A tyrosine followed directly by a phenylalanine gives this binding site its most distinctive feature: an aromatic patch on a long helix, bordered by greasy residues and by many charged ones. The target is the FlgN protein from unclassified Candidatus Epulonipiscium, a member of a family of flagellar export chaperones; the sequence used may be one domain of it. The starting binder is an 89-residue miniprotein whose contacts come from two helices. Every structure and every change in binding reported here was computed by a model; none was observed in an experiment.

Target sequence: MTKEINDLIQLLKNVADKLIQIQNITLNQSQILLSNEDEDNKVTLLEEMNRYKEELTGEMETIEKKFEERYFERRKGNIEKNVILVLQKNIQEILNLKKEVINLERTNVTIMQTKSKELLGPMKVIKNVNSAITAYKKFSKHSGSI

Starting binder sequence: MEEEIKEEIEEEIEEEIEEVEEAIEEVEEQIEEIKEEMEEIKEEKEESKKEKKKEKKLKIIKESLKKIKRILKLSLMMLKFLLDLLQMM

Co-folded model of the target and the binder:
Amino acid sequence: MTKEINDLIQLLKNVADKLIQIQNITLNQSQILLSNEDEDNKVTLLEEMNRYKEELTGEMETIEKKFEERYFERRKGNIEKNVILVLQKNIQEILNLKKEVINLERTNVTIMQTKSKELLGPMKVIKNVNSAITAYKKFSKHSGSI
Amino acid sequence: MEEEIKEEIEEEIEEEIEEVEEAIEEVEEQIEEIKEEMEEIKEEKEESKKEKKKEKKLKIIKESLKKIKRILKLSLMMLKFLLDLLQMM
């Protein structure tokens, strides 16, 4: 593989690494939300962890911008089929990781909203109209098989 | 690659793009609802300790929704790259 192709693949692997770190932090936030910790302590911890996640998200956006620029420059030439397949595989892994992070983040929002309403008596079922994210998870598995 | 398989994959990716666009719009609406609730709290002339804690919680929820929106927008771009790569095959 040329240096340019190796750079593109490495940028995608760096994005995946950022997503894994974000995923781990988000999982820890779920544990804090469900714990018996004092509510003021929970807010303080969540805010600190959000600052960390904000930094990682910004770095990921920067890496993806670099990927976009270098991809379109490289695309002006020919990309061999075996390279296309490798790029597709790495992109699909990133899409799967993003779905997992989004699902975890949405679950944490639901937990925060549910606990806020416990003082109002029996809770009404709130329909989650975010069905597109669920379908997205399913279809990404099929796209990655090539 | 068989043309039928390629067309099926393209259709799945395009459908997924539409679903991500819809998810972005839904999250934007949720963010606006949170902003409106936070504005109602600020418009009260006196803020109680309970209202200040609610505002902090709403701010955390808003930041979570904004992060989801950012990641969805990045997903949209990655889907477009995937489609472009498929069309080169």

In the starting model, the second binder helix supplied most of the contacts. Binder M78 sat among target L12, I91, I94 and L95, F81 lay against F67, E68, Y71 and F72, and D84 paired with R75. Binder lysines and R70 faced acidic target residues such as D40, E54 and E61.

The first step, E16I + K67D, was predicted to weaken binding to the target. E16, on the first helix, had formed a salt bridge with target K99; I16 instead touched L95 and K99. K67, on the second helix, had paired with target E54, whereas D67 placed a like charge near it. That repulsion probably contributed, but the two mutations were not separated and the pose shifted. The starting design stayed the best design so far.

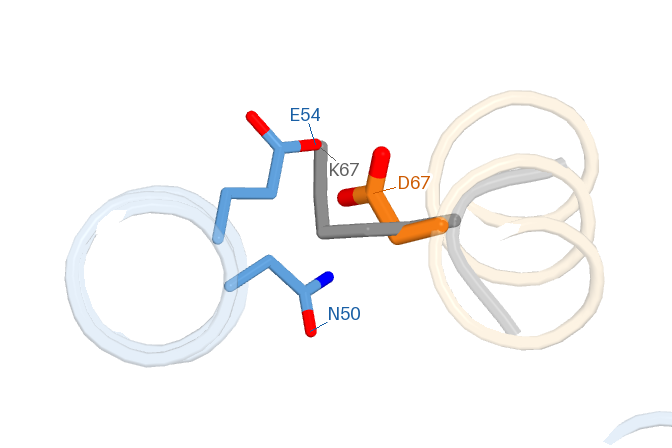
Close-up of K67D, with the old binder laid onto the new pose, the old side chain in gray, the new one in orange and target residues N50 and E54 in blue. Here and below, any dashes link polar atoms that lie close in one sampled model; the description keeps to bonds found in a majority of the models.

Introducing I60L + M89L into the binder increased its predicted affinity for the target. On the second helix, I60 had touched target V43, E47 and M112; L60 kept V43 and M112 and exchanged E47 for L46. At the C-terminal end, M89 had met K81, I84 and L85, and L89 kept the first two. The greasier surroundings of L60 may have helped, though the gain belongs to the pair. Both mutations were carried forward.

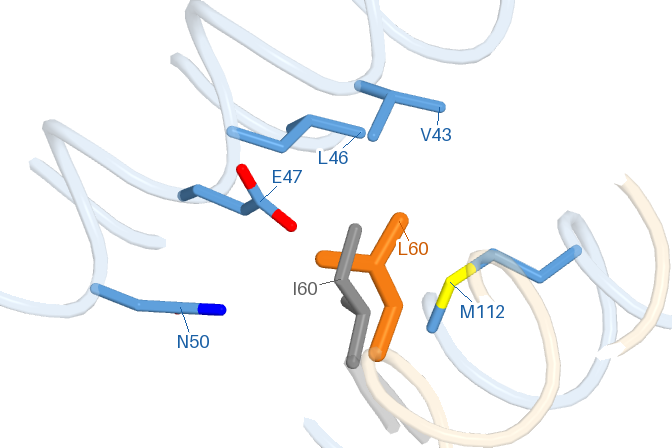
Close-up of I60L with target residues V43, L46, E47, N50 and M112.

Introduced into this binder, K67R was a predicted setback for binding. K67 had paired with target E54 while lying against target K53. R67 kept both contacts and added a salt bridge with E105, so lost pairing cannot explain the result. Its positive charge near target K53 may have offset the gain, but K67 carried the same charge, and the contacts leave the cause uncertain. K67 was retained.

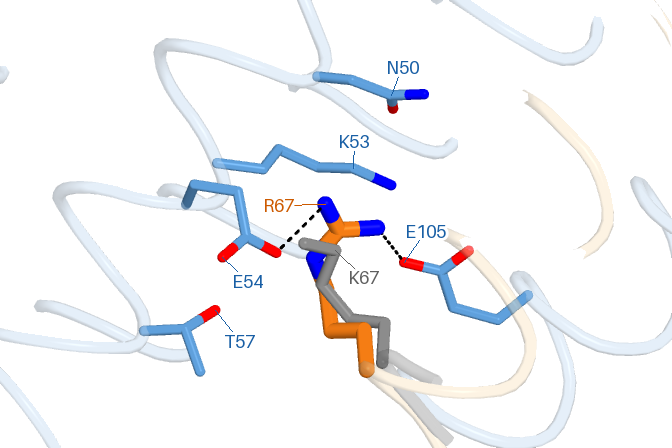
Close-up of K67R with target residues N50, K53, E54, T57 and E105.

On this prediction, F81I made binding stronger. F81, on the second helix, had contacted target F67, E68, Y71 and F72. I81 kept the three aromatic neighbors and gave up only the acidic E68. A smaller, still hydrophobic side chain may suit this patch better, although the contacts alone do not prove it. I81 joined L60 and L89 in the best design so far.

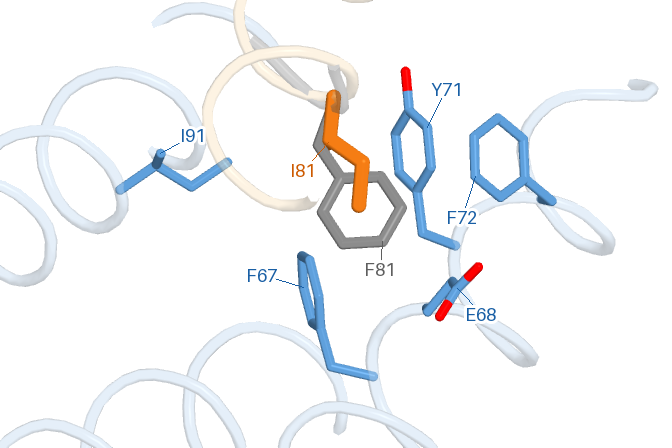
Close-up of F81I with target residues F67, E68, Y71, F72 and I91.

With K57I introduced, the predicted verdict for binding was a large impairment. K57, on the second helix, had formed a salt bridge with target E39. I57 could not, and touched M112 and K115 instead. Loss of the charge pair is a likely reason, but the pose also shifted, and I5 on the first helix lost target K138, F139 and H142. K57 was kept.

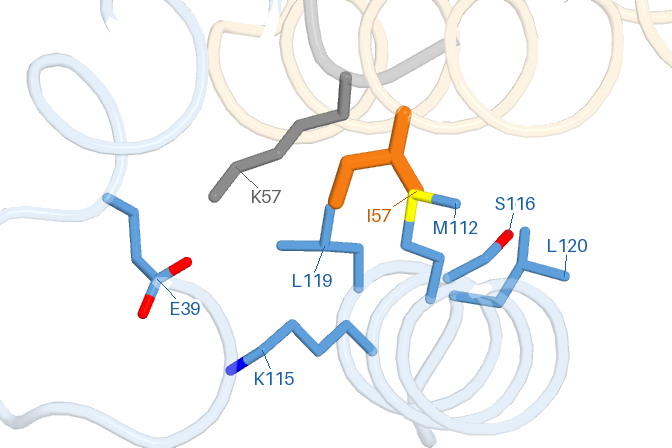
Close-up of K57I with target residues E39, M112, K115, S116, L119 and L120.

The double mutation K54A + I71L was predicted to weaken binding to the target greatly. Both positions are on the second helix. K54 had lain against target L119 and L120, and the shorter A54 held no lasting contact. I71 had touched K98 and I102; L71 met V101 and I102. The lost reach of A54 may have mattered, but the pair cannot be divided, and I5 again lost its target contacts. Neither mutation was kept.

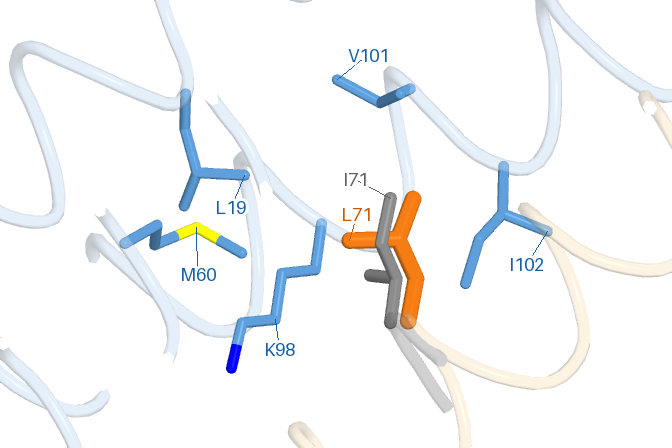
Close-up of I71L with target residues L19, M60, K98, V101 and I102.

Introducing K56R + M78N into the binder sharply decreased its predicted affinity for the target. On the second helix, K56 had touched target V43; R56 kept that contact and added a hydrogen bond to T44 and a salt bridge with E47. M78 had filled a pocket formed by L12, E64, F67, I91 and L95. N78 kept L95 and bonded to E64 and K98. Placing a polar group in that greasy pocket may have been costly, but this step alone could not apportion the loss. The best design so far was unchanged.

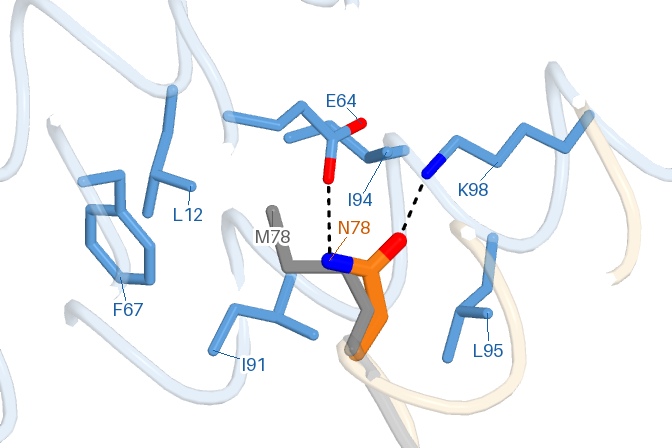
Close-up of M78N with target residues L12, E64, F67, I91, I94, L95 and K98.

Introduced into this binder, E37D + L72V was a predicted setback for binding. E37, near the end of the first helix, had only grazed target L120, and D37 reached nothing. L72, on the second helix, had rested on I102, as did the smaller V72. The reduced bulk of V72 may have contributed, but the surviving contact does not show it and the mutations were not separated. Both were dropped.

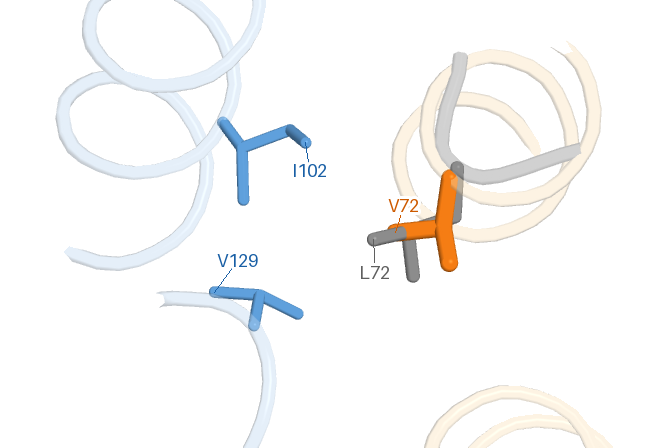
Close-up of L72V with target residues I102 and V129.

On this prediction, K50N made binding no different. K50, at the start of the second helix, had lain along target L119, and the shorter N50 only brushed it. Contacts between binder E33 and target K124 disappeared as well. The site apparently tolerates a weaker hold on L119 here. K50 remained in the best design so far.

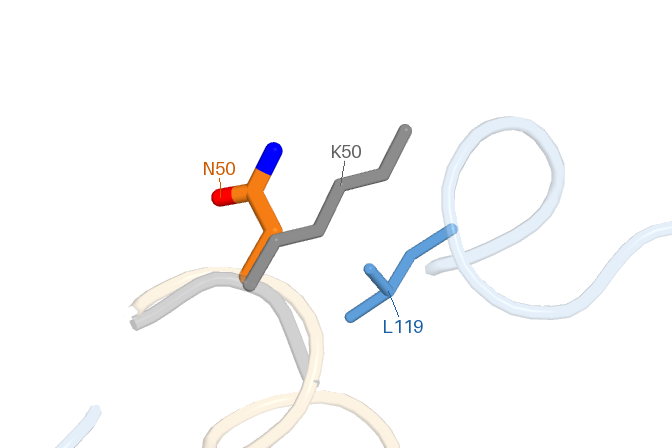
Close-up of K50N with target residue L119.

With E8R + S64A introduced, the predicted verdict for binding was a large impairment. E8, on the first helix, had touched target A135 and paired with K138; R8 did neither. S64, on the second helix, had hydrogen-bonded to E105, which A64 could not do through its side chain. Like charges at R8 and target K138 may have contributed, but the loss cannot be assigned to either mutation. Both were rejected.

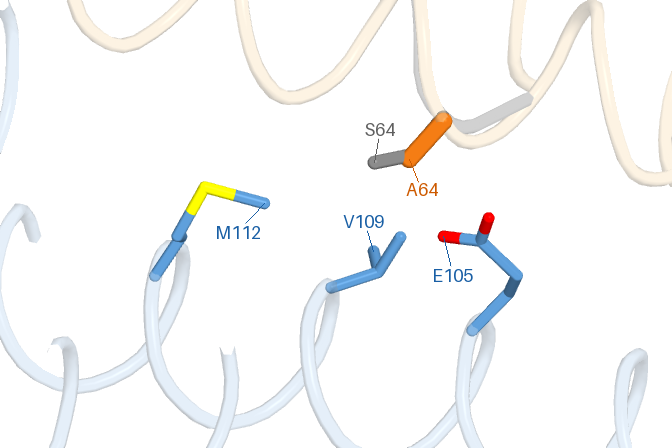
Close-up of S64A with target residues E105, V109 and M112.

The step L72Y was predicted to weaken binding to the target. L72 had touched only target I102. Y72 kept that contact and added I133, a hydrogen bond to R106 and another to the backbone of V129. The extra contacts did not pay off; tyrosine's bulk may have disturbed the fit, since I5 and E8 on the first helix lost target contacts. L72 was retained.

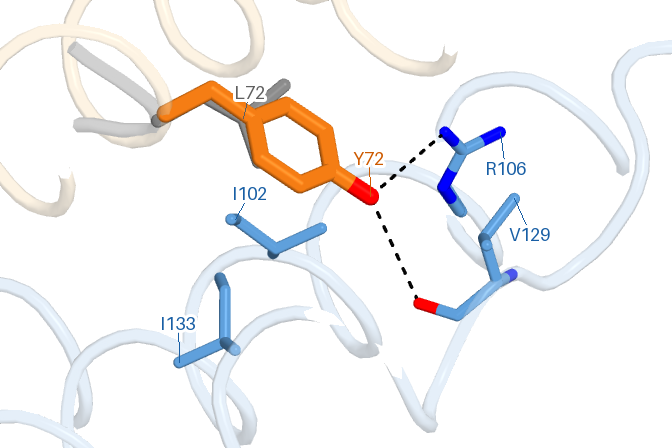
Close-up of L72Y with target residues I102, R106, V129 and I133.

Introducing E37K + L72Y into the binder sharply decreased its predicted affinity for the target. K37 made only marginal contact with target L120 and G121, much as E37 had with L120. Y72 touched I102 and V129, this time without hydrogen bonds. The loss was larger than with L72Y alone, which suggests that K37 did not help, though its contacts do not show why. The best design so far stood.

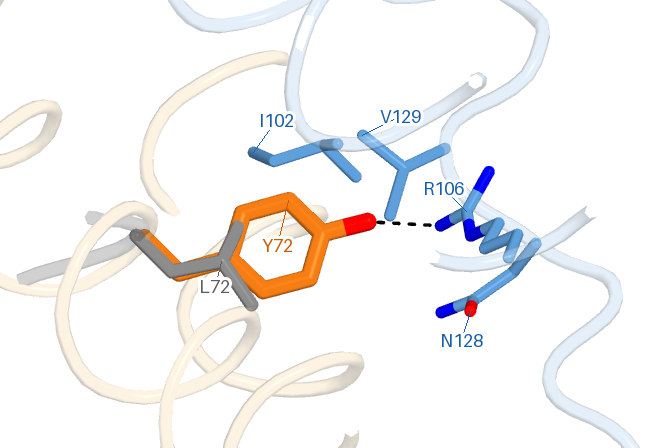
Close-up of L72Y, from the step that also carried E37K, with target residues I102, R106, N128 and V129.

Introduced into this binder, K56R was a large predicted setback for binding. As in the earlier pair, R56 kept target V43 and gained a hydrogen bond to T44 and a salt bridge with E47. This step showed that the mutation was harmful on its own. The local contacts improved, so they do not explain the loss. K56 was kept.

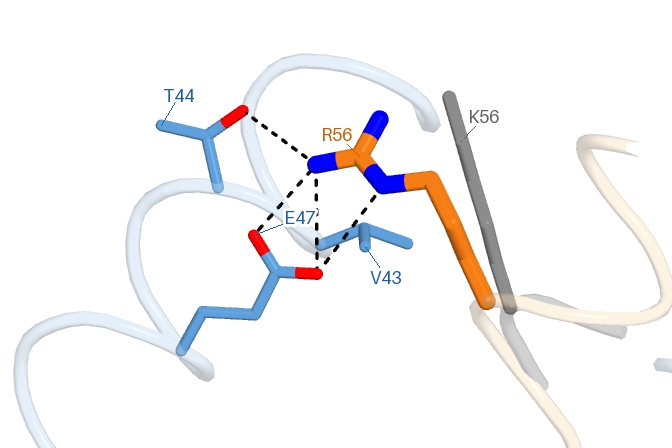
Close-up of K56R with target residues V43, T44 and E47.

On this prediction, R70T made binding no different. R70, on the second helix, had paired with target E54 and E61 and touched T57; T70 touched only E61. Nearby, binder K67 gained hydrogen bonds to T57 and to the backbone of target K53, which may have compensated for the lost charge pairs. R70 stayed.

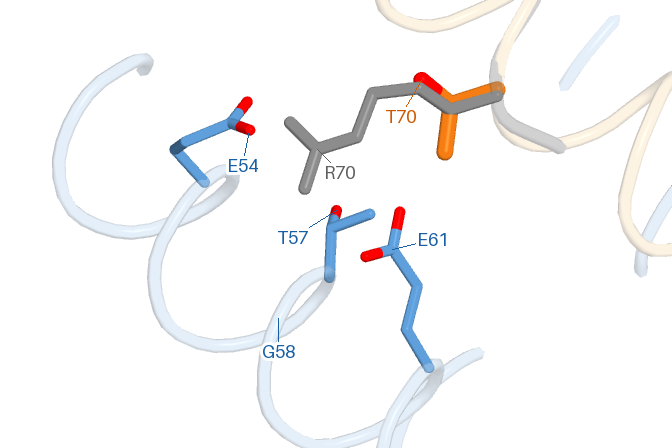
Close-up of R70T with target residues E54, T57, G58 and E61.

With E8Y introduced, the predicted verdict for binding was no change. E8 had touched target A135 and paired with K138, whereas Y8 only skimmed K138. The salt bridge therefore seems dispensable when a neutral side chain replaces it. E8 was left in place.

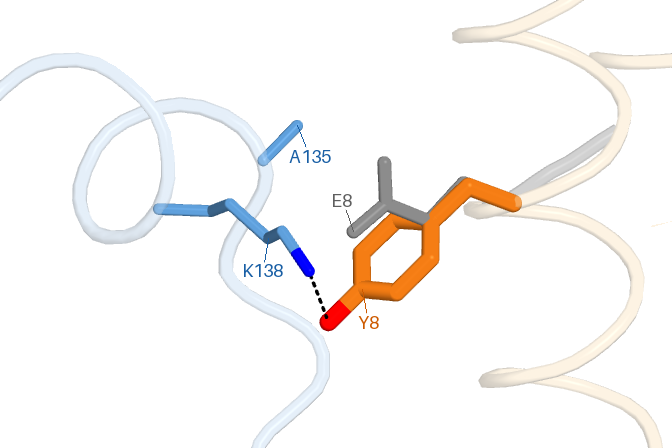
Close-up of E8Y with target residues A135 and K138.

The mutation M78N, now alone, was predicted to weaken binding to the target greatly. N78 again bonded to target E64 and K98 and kept L95, but lost L12, F67 and I91. Exchanging hydrophobic contact for polar bonds is the likely reason. M78 was retained.

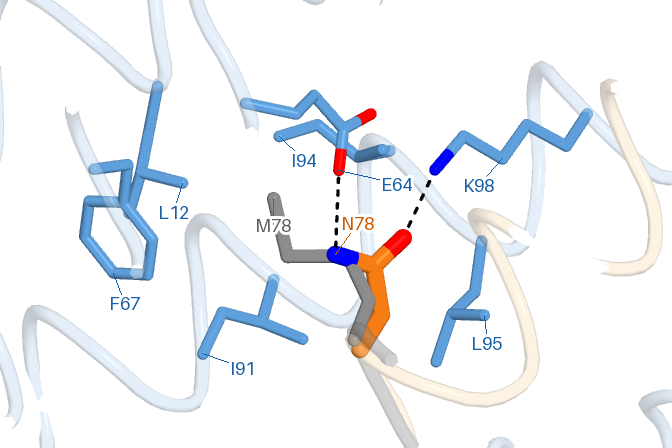
Close-up of M78N as a single mutation with target residues L12, E64, F67, I91, I94, L95 and K98.

Introducing E2T into the binder left its predicted affinity for the target unchanged. E2, at the start of the first helix, had lain against target F139 and H142, and the shorter T2 reached neither. This end of the helix apparently contributes little through position 2. E2 was kept.

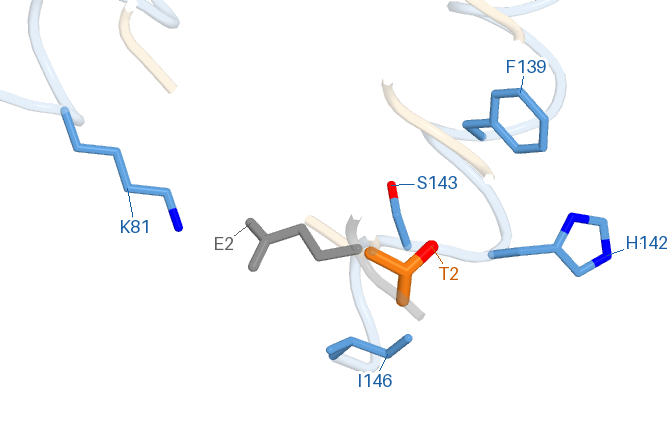
Close-up of E2T with target residues K81, F139, H142, S143 and I146.

Introduced into this binder, E63D was a predicted neutral change for binding. On the second helix, E63 and D63 both came only marginally near target N50. The charge was preserved and little contact was at stake, which fits the result. E63 remained.

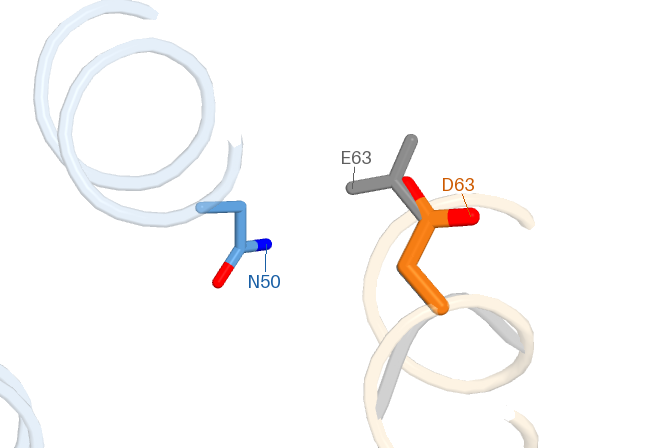
Close-up of E63D with target residue N50.

On this prediction, E37K + E63D made binding weaker. K37 now lay against target L119, while D63 again only grazed N50. Since E63D alone had been neutral, the loss points toward K37, although an effect of the combination cannot be excluded. The new contact with L119 does not explain it. Neither mutation was adopted.

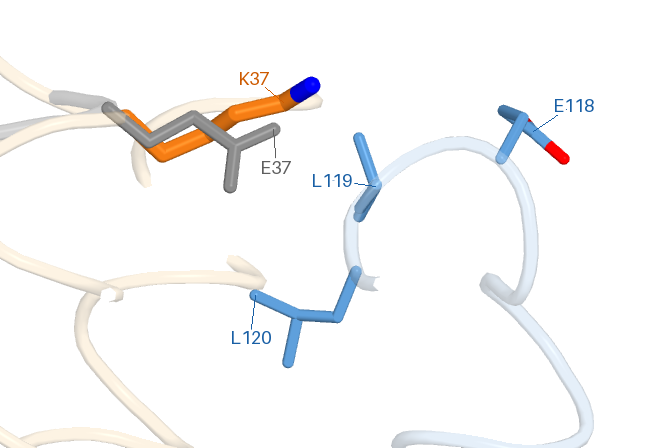
Close-up of E37K with target residues E118, L119 and L120.

The overall best design was therefore the starting binder with I60L, M89L and F81I.

Final binder sequence: MEEEIKEEIEEEIEEEIEEVEEAIEEVEEQIEEIKEEMEEIKEEKEESKKEKKKEKKLKLIKESLKKIKRILKLSLMMLKILLDLLQML

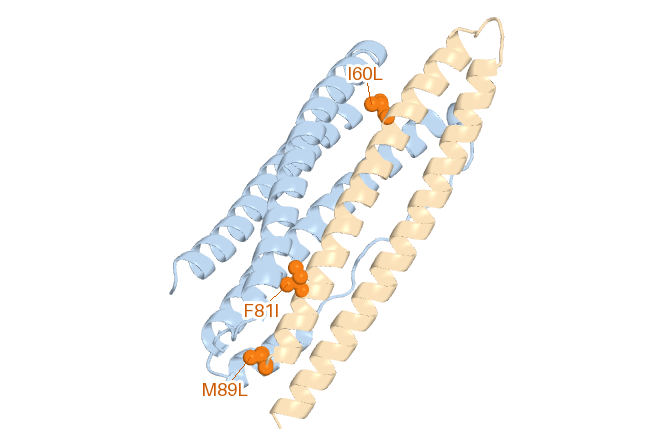
The whole final complex, with the target in pale blue, the binder in pale orange and the side chains that differ from the start as orange spheres.

For this target, the predictions favor a second helix that is hydrophobic where it meets the greasy core and positively charged where it meets acidic residues. Position 78 needs a long hydrophobic side chain such as methionine among L12, F67, I91 and L95; asparagine was costly even with new hydrogen bonds. At position 81, isoleucine was favored over phenylalanine beside F67, Y71 and F72. Leucines at 60 and 89 were favored as a pair, so their separate values remain unknown. Leucine at 72 was preferred to tyrosine, while valine was tested only alongside another mutation.

Charge mattered, but more contacts did not guarantee a better prediction. Lysine at 57, facing E39, should not become isoleucine. Lysine was also preferred to arginine at 56 and 67, despite arginine's added salt bridges. Aspartate at 67, near E54, is best avoided, though it was tested only in a pair. Lysine at 37 also looks unfavorable, with the same reservation.

Other positions appear more forgiving: threonine at 2 or 70, tyrosine at 8, asparagine at 50 and aspartate at 63 each left the prediction unchanged. The pairs K54A + I71L and E8R + S64A are best avoided as combinations, since their individual effects were never resolved.